Editing a minibinder against a Bacteroidales RNA 2',3'-cyclic phosphodiesterase

Let us begin with a proline. It sat in a loop of our target, an RNA 2',3'-cyclic phosphodiesterase from Bacteroidales, just after a methionine and a phenylalanine, and three side chains of a 75-residue minibinder gathered around it.

The target sequence was: MARIFIAIRFDDEFKQELVGLQNALKNRGVEGNYCPYGNLHMTLAFIGEKYDLPEIRKAVYEVAFEPFTITLENLGMFPTKAGVIWCGIKEQEQTTTLADRLRDSLTAHGVLYNTQRFVPHISLVQHPSRIVTDIEVPKVSTRIERIYVMKSERINGELIYSEV

The starting binder was: MNYENLSAEKVKNMLLDPKDKDFSSDLGYYLRGVELLAKQDPSLLEGLKIPESVLESSPEEQQKAMDDFDEQYGH

Computed backbone of the complex, before any changes:
Amino acid sequence: MARIFIAIRFDDEFKQELVGLQNALKNRGVEGNYCPYGNLHMTLAFIGEKYDLPEIRKAVYEVAFEPFTITLENLGMFPTKAGVIWCGIKEQEQTTTLADRLRDSLTAHGVLYNTQRFVPHISLVQHPSRIVTDIEVPKVSTRIERIYVMKSERINGELIYSEV
Amino acid sequence: MNYENLSAEKVKNMLLDPKDKDFSSDLGYYLRGVELLAKQDPSLLEGLKIPESVLESSPEEQQKAMDDFDEQYGH
Repeated sequence: MARIFIAIRFDDEFKQELVGLQNALKNRGVEGNYCPYGNLHMTLAFIGEKYDLPEIRKAVYEVAFEPFTITLENLGMFPTKAGVIWCGIKEQEQTTTLADRLRDSLTAHGVLYNTQRFVPHISLVQHPSRIVTDIEVPKVSTRIERIYVMKSERINGELIYSEV
Repeated sequence: MNYENLSAEKVKNMLLDPKDKDFSSDLGYYLRGVELLAKQDPSLLEGLKIPESVLESSPEEQQKAMDDFDEQYGH
């Protein structure tokens, strides 16, 4: 059961800081399903299981934007069924503008996507045993120059994300 | 400080925050947030107003909204 989503991906230094936050959560006694290093990302649009991959690629290719910086800012949570603790970023307007342009292009190409409001966030742990969001987040930054078409699938019980 | 109570208080404050009108009126967020609060302590539901979207939606629409919320914010 493969799912398609569009995402921002991060360099190793940025991901290492996110792992540091995950370790801080673990040291606070938070158990849960921690996002593997290689899966750390920010989703811009979720498309799901019913897709036309060539059309999605065209839509994503047409999204033009000026590269920008994102900076880690704070921890938050969403009360999803599983629960999620995430890290937010300072540059919410720039990131939301990118997500909106992506959604406009997807719509123009007839690609259906989840239309819930976009909120920039980087998921750290799902199914957390307790909610902790008061850990100080280092002001580390990375540059966003490209967005990616990603495939999510379970292979032998593991969640594998790959660029397609 | 009890981190479980702190988390529920943050969810309640988000549901009451007038500056986040789009998010606080999200049917899926409201229903999931209320579910969390009720699980933690039903008395936390006091003071919450029932949004028009809840009053006007069917159980099937509510379930879809919760599923869409889980999908959007659970990745």

Every structure and every effect on binding here came from a predictive model, with nothing measured. At each step a script edited the best design so far, which I call the incumbent.

We started with S7->V, which left computed binding about level. This loop serine had touched target I131 and hydrogen-bonded to its backbone. Valine lost the bond but lay against both I131 and target M77, perhaps an even trade. The starting design remained the incumbent.

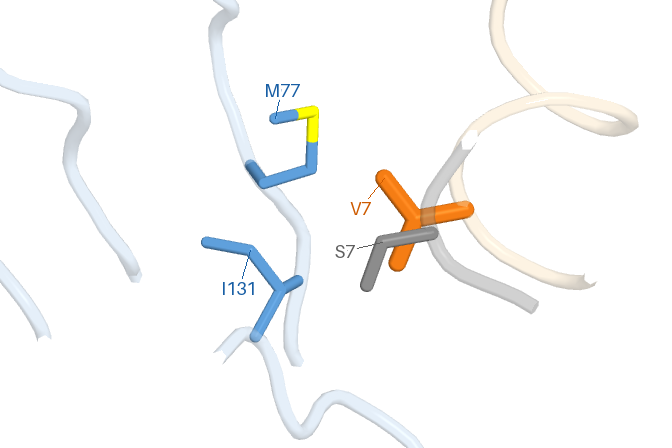
Binder S7->V beside target M77 and I131, with the old side chain gray, the new one orange and target residues blue. Dashes in these pictures mark polar contacts in a single prediction; the description keeps to bonds found in a majority of the models.

Next, E4->S + L36->F was predicted to stabilize the complex, and became the incumbent. In binder helix 2, leucine had rested on our proline, target P79, while phenylalanine also reached target M77. Binder position 4 went from no steady contact to grazing target I131. Extra nonpolar contact may have helped, but neither edit was tested alone.

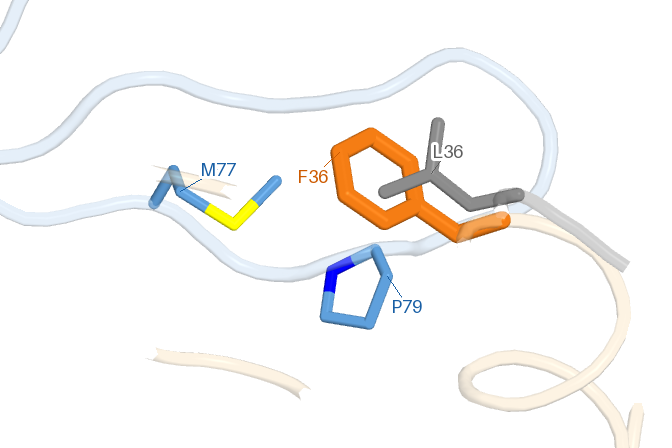
Binder L36->F with target M77 and P79.

With L15->P + G33->S + F36->L, computed binding went up, and all three edits were carried forward. Binder position 15 made no steady contact either way, position 33 still only brushed target P79, and the restored leucine kept P79 but gave up target M77. Elsewhere, binder Y3 met target F78, binder S4 met target W86, and binder N5 formed a backbone-to-backbone hydrogen bond with M77. That rearranged N-terminal loop might explain the gain, though no single edit could be credited.

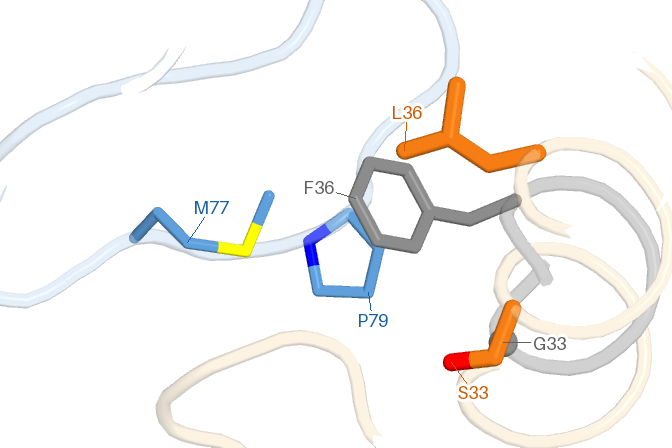
Binder F36->L + G33->S near target M77 and P79.

E71->Y was expected to give a weaker binder, and was dropped. In binder helix 4, glutamate had leaned on target F46 and hydrogen-bonded to target N114. Tyrosine kept only the F46 contact, and binder D68 also lost its bond to N114. The ring apparently could not replace those polar links.

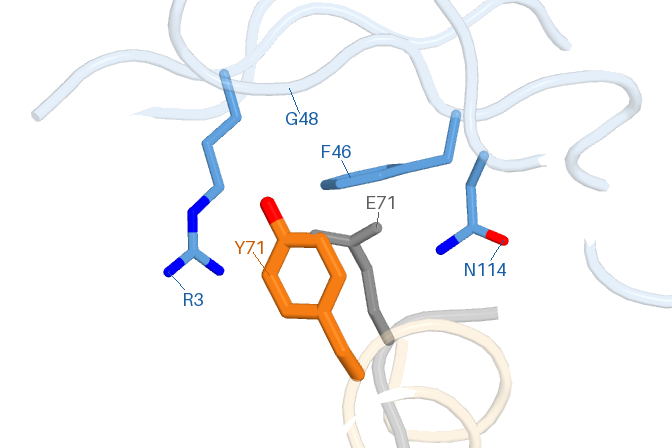
Binder E71->Y with target F46 and N114.

H75->Q was predicted to be tolerated, without displacing the incumbent. Like the terminal histidine, glutamine lay against target F46, although a backbone hydrogen bond to target S123 disappeared. Neither the ring nor that bond seemed essential.

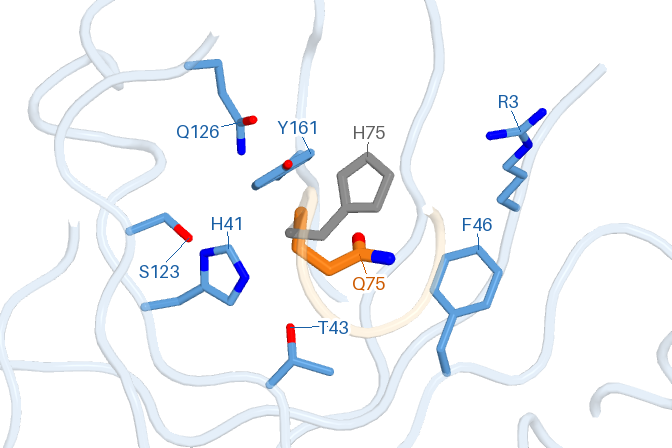
Binder H75->Q among target H41, T43, F46 and S123.

The next step, F69->Q, was predicted to destabilize the complex. From binder helix 4, phenylalanine had covered target P79 and T80, with its backbone bonded to target Q116. Glutamine offered just a hydrogen bond to the P79 backbone. This patch probably preferred a broad nonpolar face, and phenylalanine stayed.

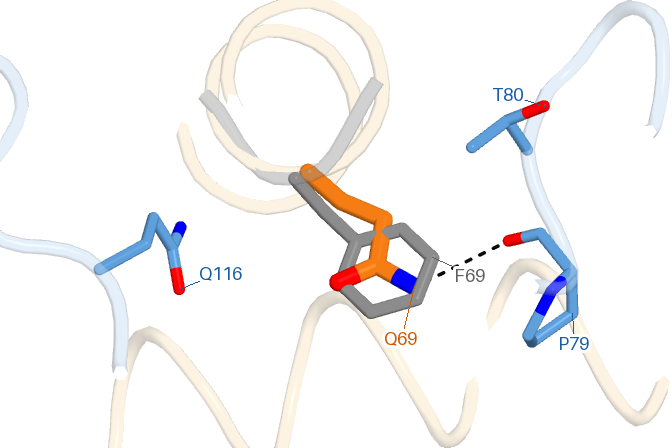
Binder F69->Q with target P79, T80 and Q116.

After R32->P, computed binding fell sharply. Arginine had lain along target K81, but the model could not place the edited binder reliably, leaving no new contacts to read. Proline lacks the backbone amide hydrogen that a helix uses, so it plausibly disrupted binder helix 2. The edit was discarded.

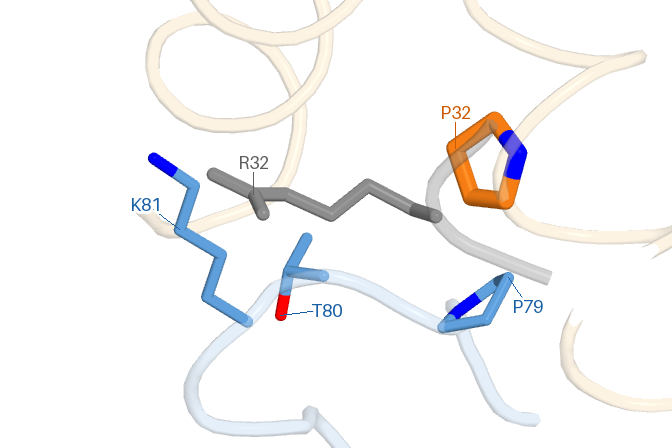
Binder R32->P near target P79, T80 and K81.

D22->W + F69->V + H75->R was predicted to be severely damaging, and was rejected. The original residues had touched target R117, the P79 loop and F46, respectively. The variant had no trustworthy bound arrangement. Losing the binder's F69 ring may have contributed, but the three effects could not be separated.

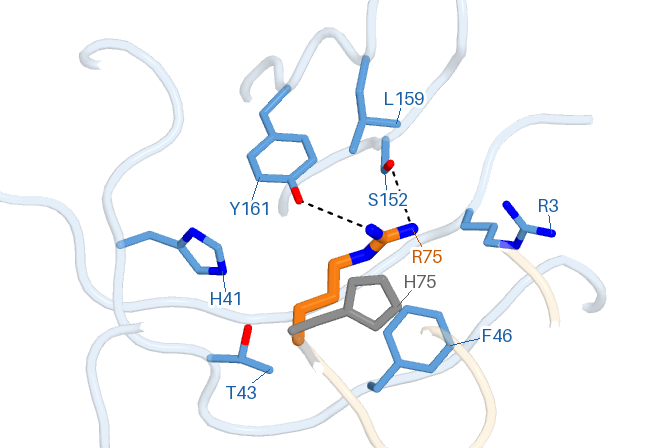
Binder H75->R among target H41, T43, F46 and Y161.

A65->I + Q72->R + G74->N made little difference to computed binding, so the incumbent held. Binder position 65 lost its backbone bond to target Q116. Arginine exchanged a bond to the target R117 backbone for one to that of T43, but approached the like charge of target R103. Asparagine added a hydrogen bond to target T80. Gains and costs may have cancelled.

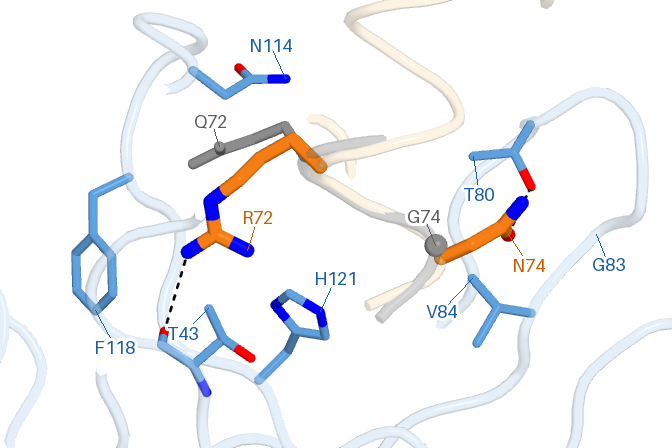
Binder Q72->R + G74->N with target T43, T80 and N114.

S25->N sent computed binding down and was not kept. In binder helix 2, serine had touched target Q116 and hydrogen-bonded to the backbone of target R117. Asparagine bonded to Q116 instead. I would infer that the short hydroxyl fitted that backbone better than the longer amide.

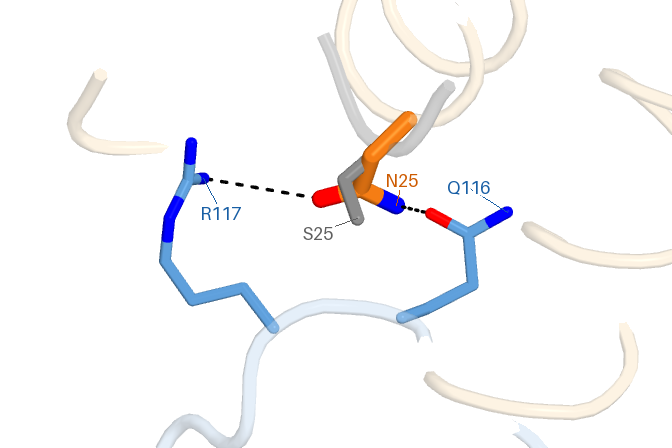
Binder S25->N beside target Q116 and R117.

N5->S + D68->A + H75->Q was expected to bind about as well as the incumbent, which stayed. The backbone bond to target M77 passed from binder position 5 to S4. Alanine preserved the contacts with target N114 and Q116, and glutamine those with target F46 and S123, while also reaching T43. Since the hydrogen bonds came from the binder's backbone, these side chains were presumably fairly free to vary.

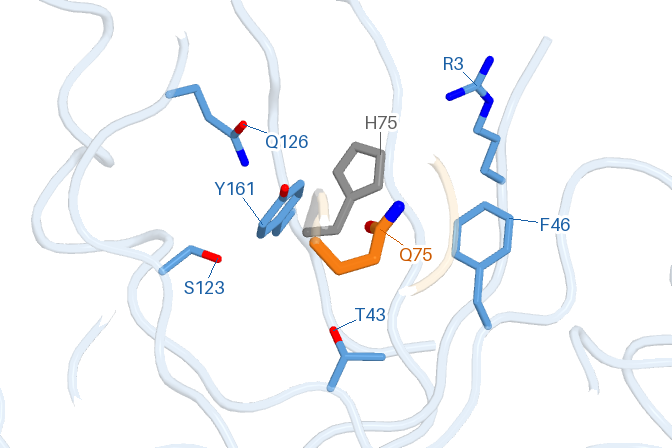
Binder H75->Q with target T43, F46 and S123.

S4->E + D68->A was predicted to be neutral, and was not adopted. Glutamate still touched target W86 and added a hydrogen bond to target Q92, while alanine again kept the aspartate's contacts. Binder N5 and Q72 lost bonds to the target backbone, possibly offsetting any gain.

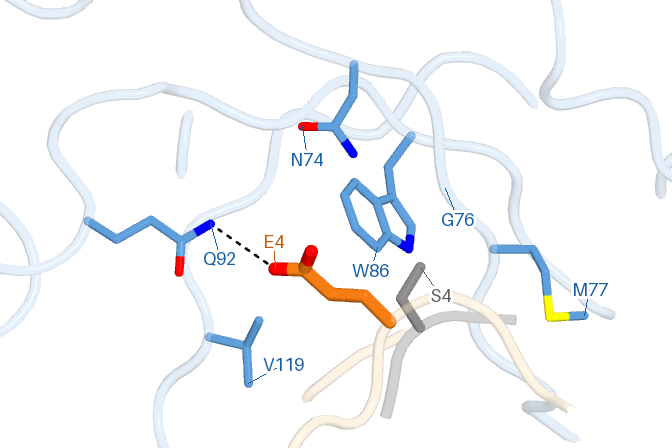
Binder S4->E near target M77, W86 and Q92.

Q72->H + G74->Q was predicted to destabilize the complex, so both edits were set aside. Histidine stayed against target N114 and Q116 but traded the bond to the target R117 backbone for one to N114. Glutamine reached target T80, while binder D68 lost its hold on N114 and Q116. The bulkier pair may have shifted the end of binder helix 4, though either edit could have been responsible.

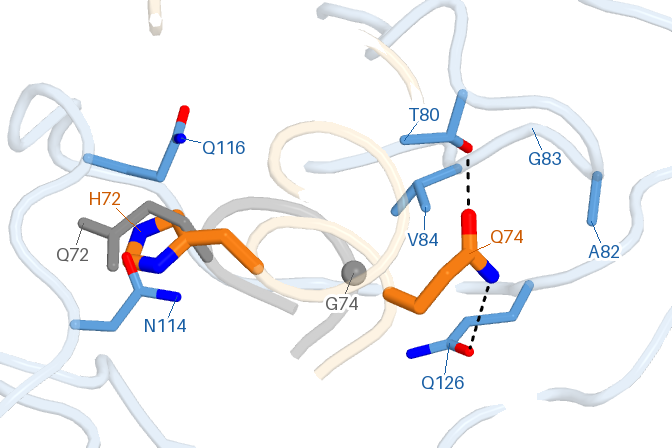
Binder Q72->H + G74->Q with target T80, N114, Q116 and Q126.

D20->S was predicted to be advantageous, giving a new incumbent. This loop aspartate had formed a salt bridge with target R117 in the starting design, but by now it had no steady contact, and neither did serine. The contacts did not explain the improvement.

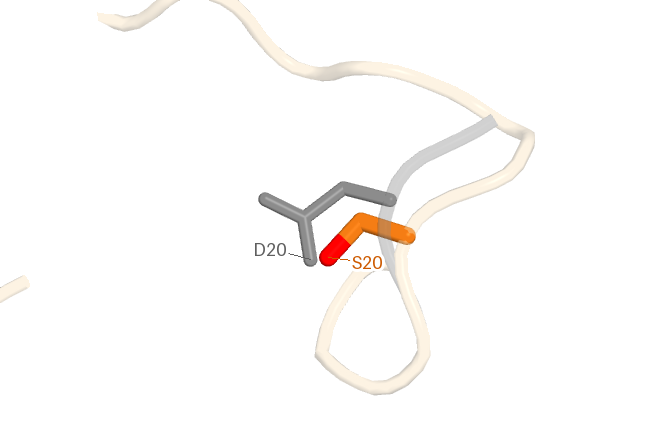
Binder D20->S, with no target residue close enough to be drawn.

With Y3->F + F69->I, computed binding went down, and the incumbent stood. Phenylalanine at binder position 3 kept target F78 and R117 and added V119, although neighboring binder residues lost contacts. Isoleucine touched target Q116 but left P79 and T80. That echoed the earlier replacements of binder F69, without isolating the cause.

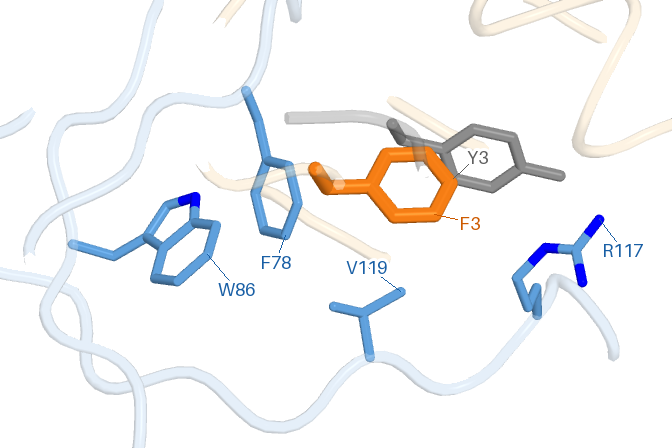
Binder Y3->F among target F78, W86, R117 and V119.

D70->S + G74->A was expected to give a much weaker binder, and was rejected. Serine kept the hydrogen bond to the target K81 backbone but rested against target T80 instead of K81. Alanine retained the backbone bond to target Q126. Elsewhere, binder S24, A65 and F69 lost backbone bonds to target Q116. Removing a negative charge beside the lysine may have mattered. Losing glycine was a less obvious explanation, since asparagine had been tolerated there in another combination.

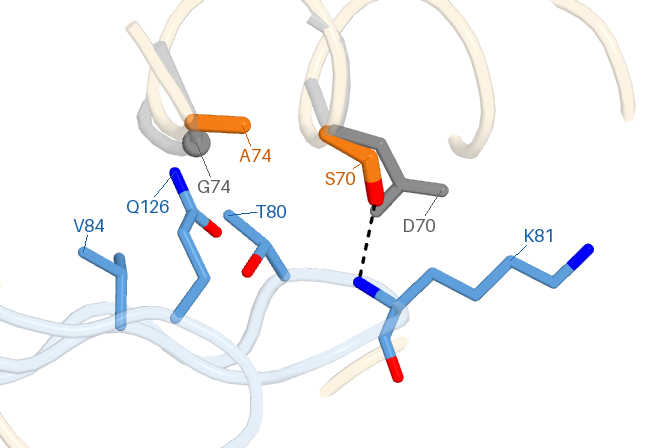
Binder D70->S + G74->A with target T80, K81, V84 and Q126.

The best design overall thus carried E4->S + L15->P + D20->S + G33->S. Its modelled interface was confident, and it was predicted to be a much stronger binder than the start.

Its sequence was: MNYSNLSAEKVKNMPLDPKSKDFSSDLGYYLRSVELLAKQDPSLLEGLKIPESVLESSPEEQQKAMDDFDEQYGH

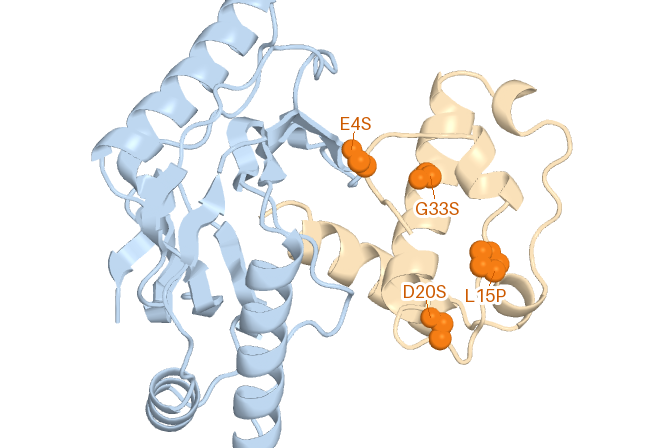
The whole final complex, with the target pale blue, the binder pale orange and side chains that differ from the start as orange spheres.

So what did this target want? The predictions favored nonpolar cover for target P79, supplied by binder Y29, L36 and F69, and every variant lacking the ring at 69 fared worse. They also favored particular polar partners: a small serine at binder position 25 for the target R117 backbone, and glutamate at 71 for target N114. Binder R32 and D70 flanked target K81, and both seemed worth keeping. Binder Y73 lay on target F78 and V119, but was never varied.

Binder positions 68 and 75 accepted alanine and glutamine, respectively, and the retained edits lay at the edge of the interface or away from it. The predictions therefore favored preserving the central contacts and exploring around them, while avoiding proline at binder position 32, tyrosine at 71, asparagine at 25, and the paired replacement of D70 and G74 by serine and alanine.